Researcher: The target is a BolA-like protein, and the binder is an 81-residue minibinder.

Target sequence: MSARTDAEAEQNQITSGVTPDTLTSSLKEKLEATHVEIMDLSGGCGQMYEAIIVSPQFAKKTTLARHRLVNAALKQEIAAIHAWTPKCHTPEEWEKKKAAS

Starting binder sequence: SNNPLPPGSPEERAYLATSLIFLMKSIEEIVLQSKEEVSEDGVIALFEDQLLQKKQLIPATRKRMLRKLRKHFRKVKKRKQ

Computed backbone of the complex, before any changes:
């Protein structure tokens, strides 16, 4: 087996195409997110993310409906990583949360 | 890759442990933060759709994960009540 094949396999393991920047861009584009915080909980390996997502599109939706909306928007990204946990807020909810802290 | 992880391998066990922890956290977020009653089948369907996209899991493992997630959902819902 050639060194090129090993390098290609290693690169595929290291890069899934999903980064905090690609997740943020997708959320802003697809959900009109006004604020996004992405936390890589895999020590920088890009396989486990927790996210705070603020979007007006979450208004009048249950928490389950918000998770469905996020997971539909990020279907391909979520499939490529190990783990994903969103926390979904409207802009109004987010402002209240910040004021209470 | 698109190939399933070998059953029982260290790689499969690590994948399962990580995935379950995060999905259980998502269950807690959904159930504990909702002001409305939360459908068990609605939550499980959300995670089933997510797990179907993960080519690393064989169907038997996915079903086992979903059973564990239902158990966790019921535990969390009982705690909320």
């Amino acid at each position: 087996m050639s060194a090129r094949t090993d390098a290609e396999a290693e690169q595929n393991q290291i890069t899934s195409g999903v980064t905090p920047d690609t997740l943020t861009s997708s959320l802003k584009e697809k959900l009109e997110a006004t604020h996004v915080e992405i936390m890589d909980l895999s020590g920088g390996c890009g396989q486990m993310y927790e996210a705070i997502i603020v979007s007006p599109q979450f208004a009048k939706k249950t928490t389950l409906a918000r998770h469905r909306l996020v997971n539909a928007a990020l279907k391909q990204e979520i499939a490529a990583i190990h783990a994903w946990t969103p926390k979904c807020h409207t802009p109004e909810e987010w402002e209240k949360k910040k004021a209470a802290s | 890759s698109n190939n399933p992880l070998p059953p029982g391998s260290p790689e499969e066990r690590a994948y399962l442990a990580t995935s379950l922890i995060f999905l259980m956290k998502s269950i807690e977020e959904i159930v504990l933060q909702s002001k409305e009653e939360v459908s068990e089948d609605g939550v499980i369907a959300l995670f089933e759709d997510q797990l179907l996209q993960k080519k690393q899991l064989i169907p038997a493992t996915r079903k086992r994960m979903l059973r564990k997630l239902r158990k966790h959902f019921r535990k969390v819902k009982k705690r909320k009540q």

What does the site look like?

Modeller: It combines target strands carrying M48 and A83 to K87 with a helical surface running from T63 to A79. Binder helix 1 reaches both regions, while helix 2 lies along the helical one. All structures and outcomes here are computed, not measured.

Researcher: The first trial is G to M at binder position 42. How does it fare?

Modeller: It ranks higher than the start and becomes the running best. Glycine, in helix 2, only grazes target L64 and R68, whereas methionine rests against L64, plausibly adding hydrophobic contact. Binder Q50 also gains a hydrogen bond to target N71.

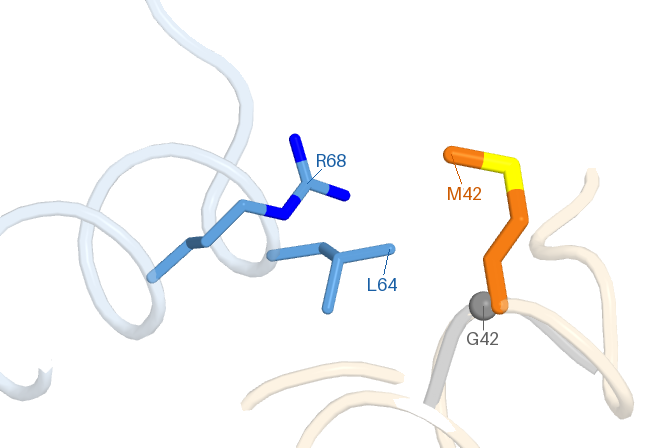
G to M at position 42, with the old residue gray, the new one orange, and target L64 and R68 blue. Here and below, any dashes link polar atoms that lie close in one sampled model; the text goes by what most predictions agree on, which may be fewer bonds.

Researcher: What about Q to G at position 53?

Modeller: That is predicted to be very damaging. The glutamine lies against target K75 and A79, and glycine keeps neither contact. Its flexible backbone may also weaken helix 2.

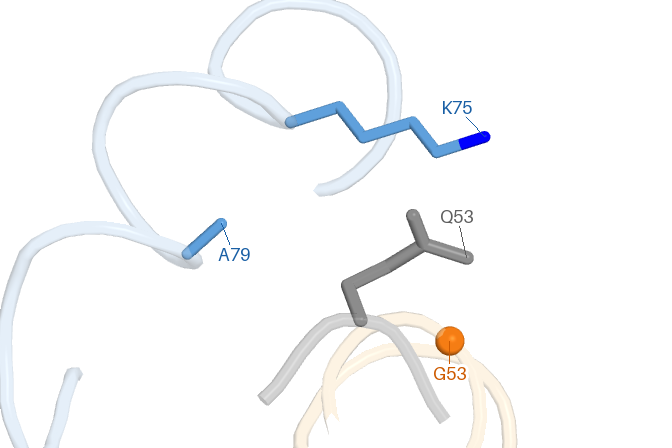
Q to G at position 53, beside target K75 and A79.

Researcher: And E to G at position 29?

Modeller: It ranks far lower than the running best. Here the helix 1 glutamate leans on target H67, while glycine just skims T63. Binder F22 and I30 also lose contacts, suggesting that the effect spreads along the helix.

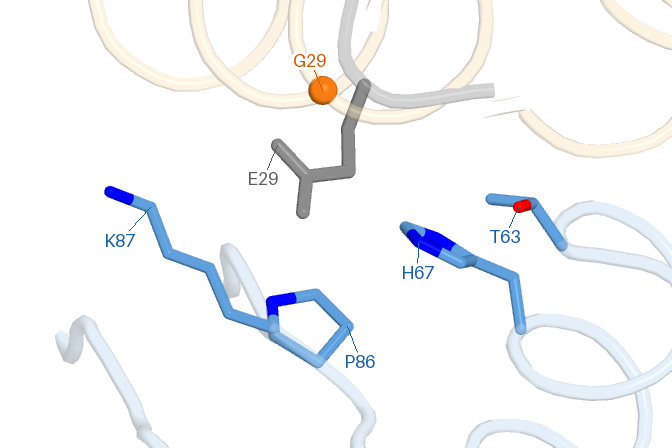
E to G at position 29, with target T63, H67, P86 and K87.

Researcher: How does F to S at position 22 do?

Modeller: It is expected to hurt. From helix 1, the phenylalanine spans target L41, M48, A83 and W84. Serine still touches A83 and hydrogen-bonds to T85 and the W84 backbone, but those polar links apparently cannot replace the ring's broad nonpolar surface.

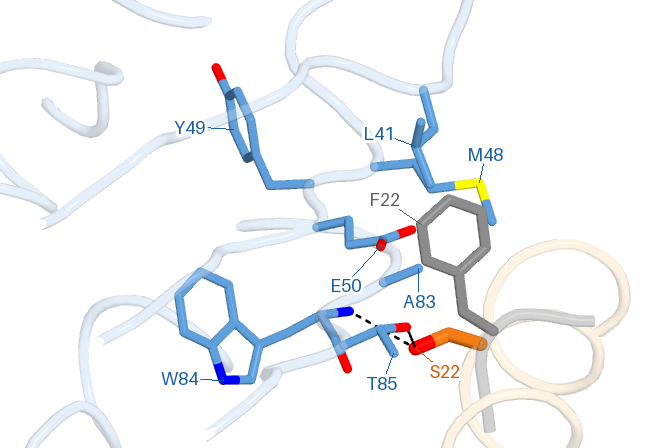
F to S at position 22, with target L41, M48, A83, W84 and T85.

Researcher: What does S to L at position 26 do?

Modeller: It is predicted to destabilize the complex greatly. Serine, in helix 1, sits lightly beside target H67 and W84 to P86. Leucine meets T85, but the binder shifts, and its I30 and V43 both lose target L64. Leucine may be too bulky here.

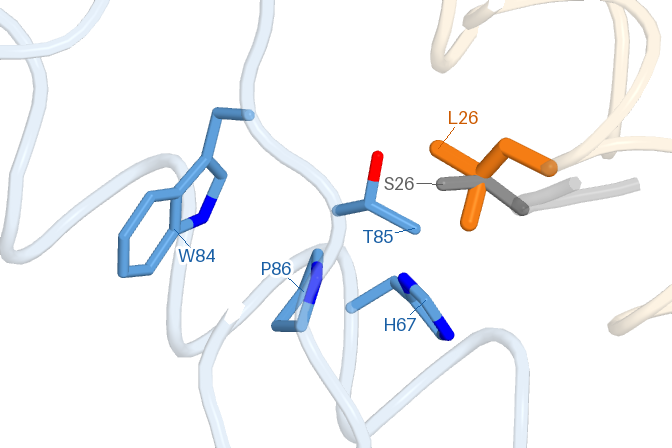
S to L at position 26, near target H67, W84, T85 and P86.

Researcher: Suppose S to T at position 26 comes with M to G at position 42?

Modeller: The pair ranks higher and is carried forward. Threonine hydrogen-bonds to target T85, which serine only brushed, while glycine gives up methionine's contact with target L64. With position 42 restored, threonine is the only difference from the start, so it accounts for the gain over that design. A small hydroxyl-bearing side chain seems to suit this strand.

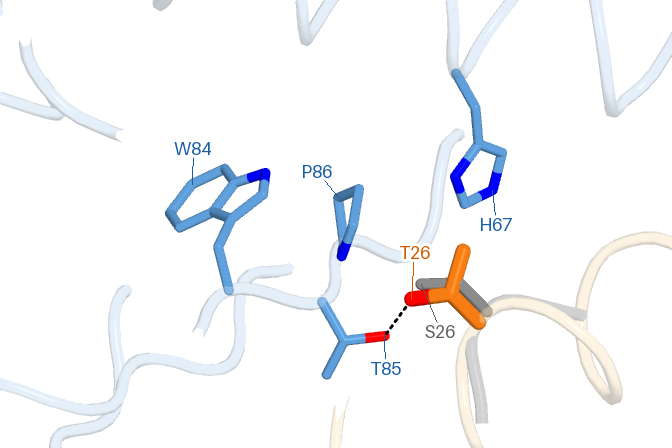
S to T at position 26, near target H67, W84, T85 and P86.

Researcher: Then T to H at position 26?

Modeller: This ranks far lower. Histidine trades the hydrogen bond to target T85 for others to H67 and the W84 backbone. However, binder F22 loses target Y49 and W84, and binder I30 loses target L64. As with leucine, extra bulk appears to unsettle neighbouring contacts.

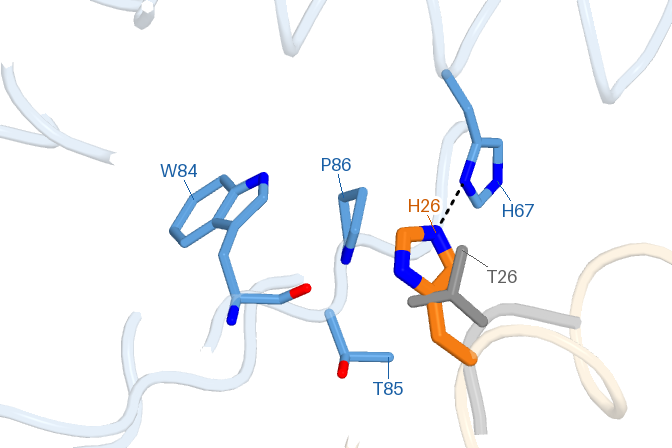
T to H at position 26, near target H67, W84, T85 and P86.

Researcher: What happens with Q to L at position 53?

Modeller: It is predicted to be tolerated, with no gain, so glutamine stays. In the running best, glutamine touches target K75, while leucine touches both K75 and A79. The amide group seems dispensable.

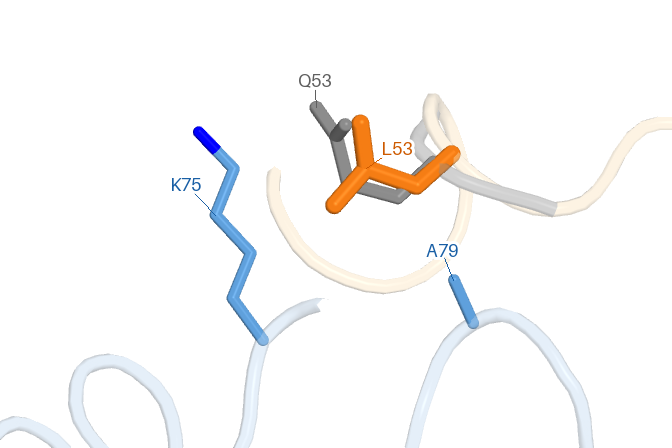
Q to L at position 53, beside target K75 and A79.

Researcher: And I to Q at position 30, together with Q to L at position 53?

Modeller: That variant ranks far lower, and the binder cannot be placed reliably. The isoleucine, in helix 1, had nestled against target T63, L64 and H67. Since the position 53 substitution was neutral alone, the likely cause is polar glutamine replacing a hydrophobic anchor.

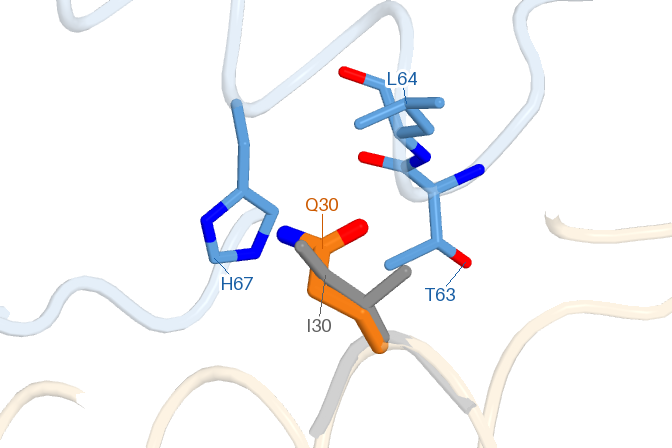
I to Q at position 30, overlaid on the earlier design's pose, with target T63, L64 and H67.

Researcher: How about Q to R at position 53?

Modeller: It ranks about level, and the running best stands. Arginine keeps the contact with target K75, despite bringing like charges close. Taken with glycine and leucine, this suggests that having a sizeable side chain matters more here than its polarity.

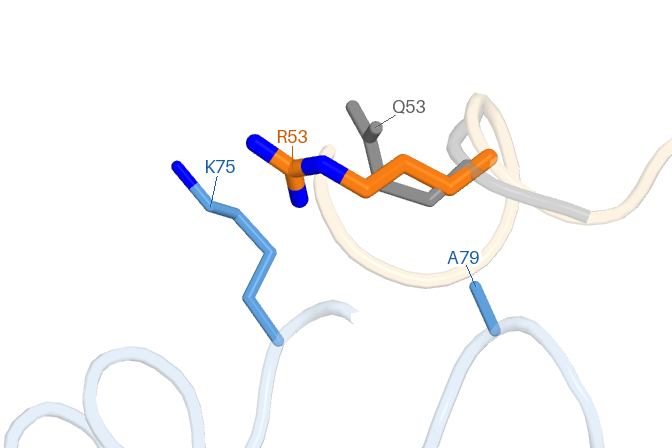
Q to R at position 53, beside target K75 and A79.

Researcher: What of Q to H at position 33?

Modeller: It is expected neither to help nor to hurt, and is not kept. Both side chains scarcely reach target T63 from helix 1, which fits a position at the rim.

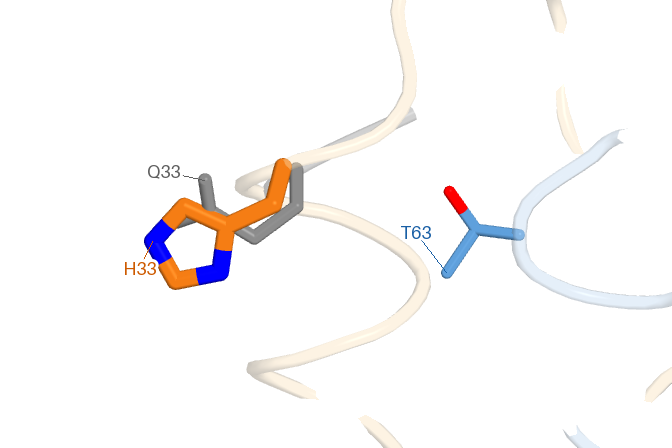
Q to H at position 33, near target T63.

Researcher: And T to I at position 18?

Modeller: This substitution is predicted to be advantageous and joins the running best. Both residues meet target M48 from helix 1, so the contacts alone do not explain the gain. Replacing a hydroxyl with hydrocarbon plausibly makes a better match for that nonpolar methionine.

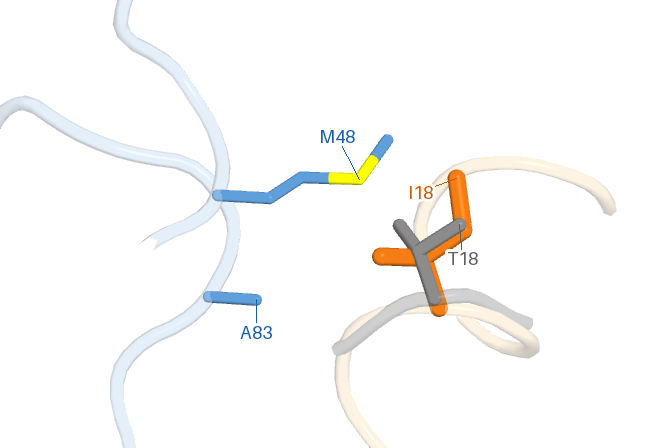
T to I at position 18, with target M48 and A83.

Researcher: How does I to W at position 18 compare?

Modeller: It ranks about the same, so isoleucine remains. Tryptophan also rests on target M48 and finds no further partner. Hydrophobic character seems to count for more than size here.

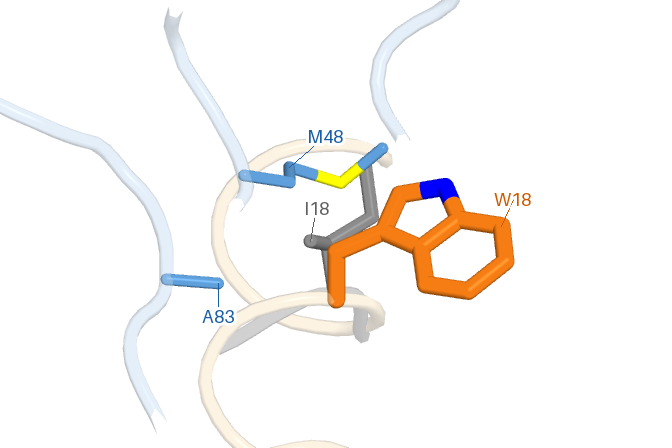
I to W at position 18, with target M48 and A83.

Researcher: What about V to W at position 43?

Modeller: It is expected to hurt badly. Valine, in helix 2, touches target L64, and tryptophan extends to T63 and H67 too. Yet binder T26 loses its hydrogen bond to target T85, and binder F22 and K25 lose strand contacts. The large ring may lever helix 1 out of position.

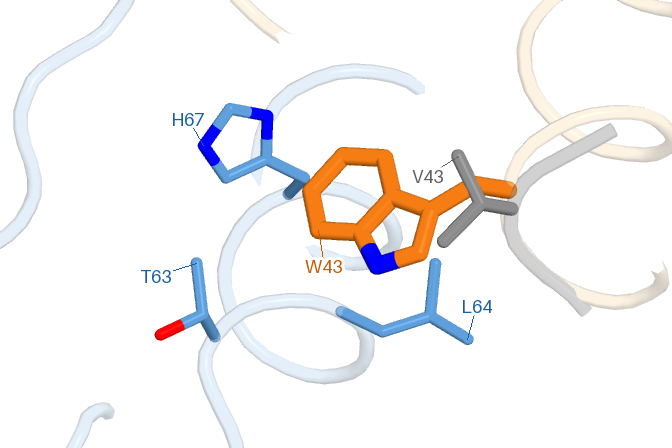
V to W at position 43, with target T63, L64 and H67.

Researcher: And E to Y at position 29?

Modeller: Tyrosine ranks far lower. Glutamate now lies against target K87, whereas tyrosine also reaches T63 and H67 and hydrogen-bonds to the C88 backbone. Binder K25 loses target T85, but the contacts do not readily explain so large a drop. Losing a negative charge near target K87 could contribute, as it could with glycine.

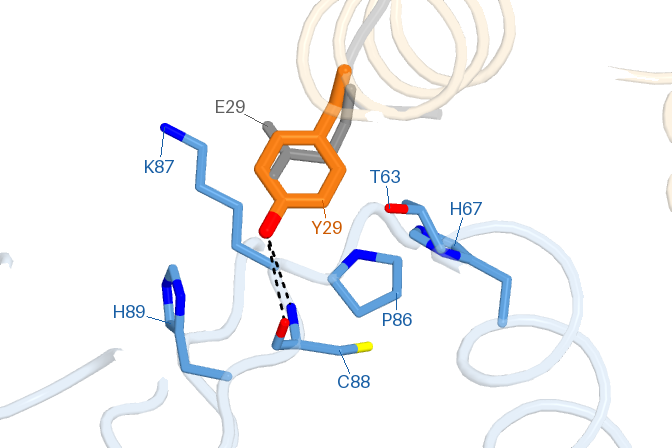
E to Y at position 29, with target T63, H67, K87 and C88.

Researcher: What does E to D at position 12 do?

Modeller: It is predicted to be tolerated, leaving the running best unchanged. Neither acid makes lasting contact with the target from this early part of helix 1, so the shortening probably matters little.

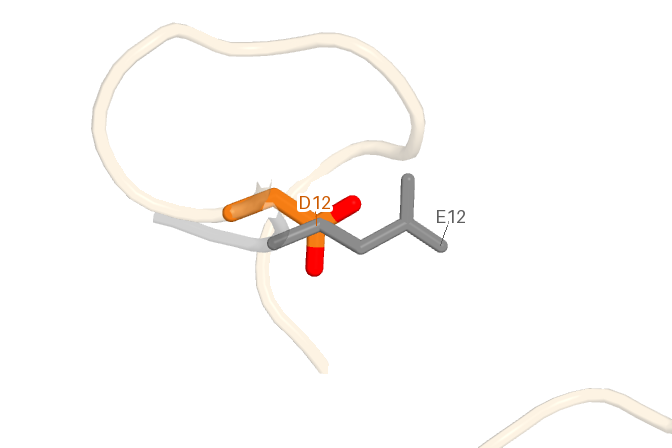
E to D at position 12, with no target residue near enough to draw.

Researcher: How about E to Q at position 29 with L to I at position 46?

Modeller: Together they are predicted to destabilize the complex severely. Glutamine is uncharged and only brushes target K87 and its surroundings. In helix 2, leucine contacts target L64, H67, R68 and N71, while isoleucine, branching nearer the backbone, keeps only L64 and R68. Either substitution, or both, could be responsible.

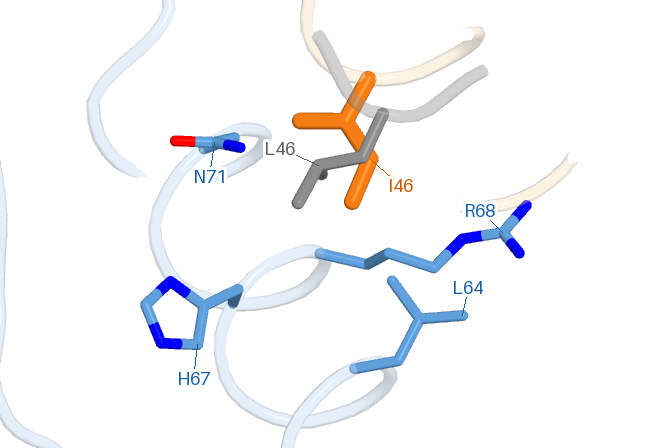
L to I at position 46, with target L64, H67, R68 and N71.

Researcher: And K to F at position 54?

Modeller: It is predicted to be highly damaging. From a binder loop, lysine hydrogen-bonds to the backbone of target I78 and I81, where a helix ends. Phenylalanine touches target A79 instead, and its ring cannot supply those bonds, which probably explains the drop.

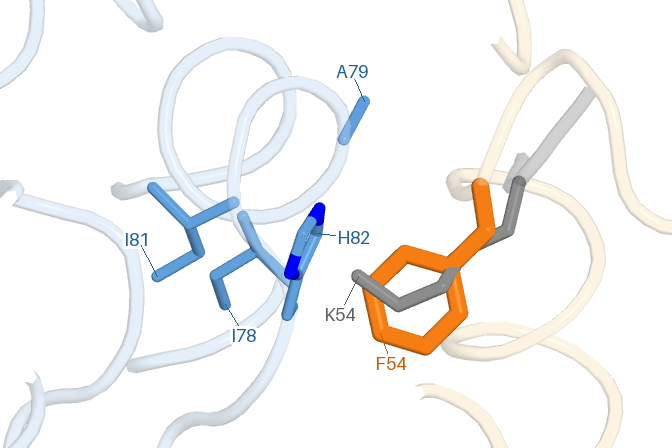
K to F at position 54, with target I78, A79, I81 and H82.

Researcher: Which design is best overall?

Modeller: The one with T to I at position 18 and S to T at position 26. It ranks far higher than the start, and its interface is predicted with confidence.

Final binder sequence: SNNPLPPGSPEERAYLAISLIFLMKTIEEIVLQSKEEVSEDGVIALFEDQLLQKKQLIPATRKRMLRKLRKHFRKVKKRKQ

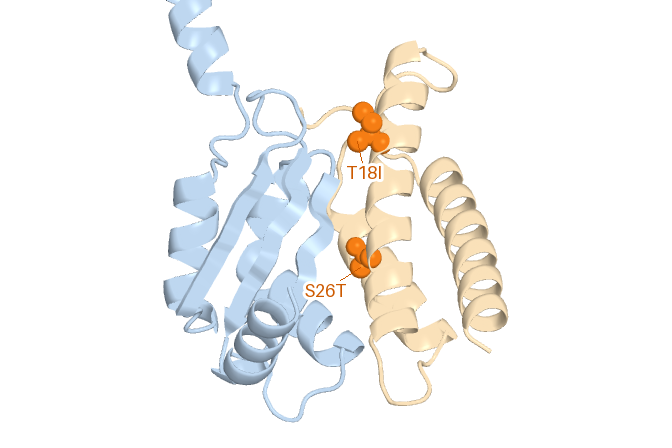
The final complex, with the target pale blue, the binder pale orange, and the changed side chains I18 and T26 as orange spheres.

Researcher: So what does this target want from a binder?

Modeller: Along the strands, the predictions favor a hydrophobic residue at binder position 18 against target M48, phenylalanine at 22 across the adjoining nonpolar patch, threonine at 26 bonding to target T85, and glutamate at 29 near target K87.

On the helical side, they favor keeping binder I30, V43 and L46 around target L64, although the evidence for L46 comes from a paired substitution. Binder position 53 accepts glutamine, leucine or arginine against target K75, while 54 is best left as lysine, donating hydrogen bonds to the target backbone.

They disfavor glycine at binder positions 29 and 53, bulk at 26 and 43, aromatic rings at 29 and 54, and polar replacements at 22 and probably 30. Extra contacts at one position are a poor trade when they displace others across the interface.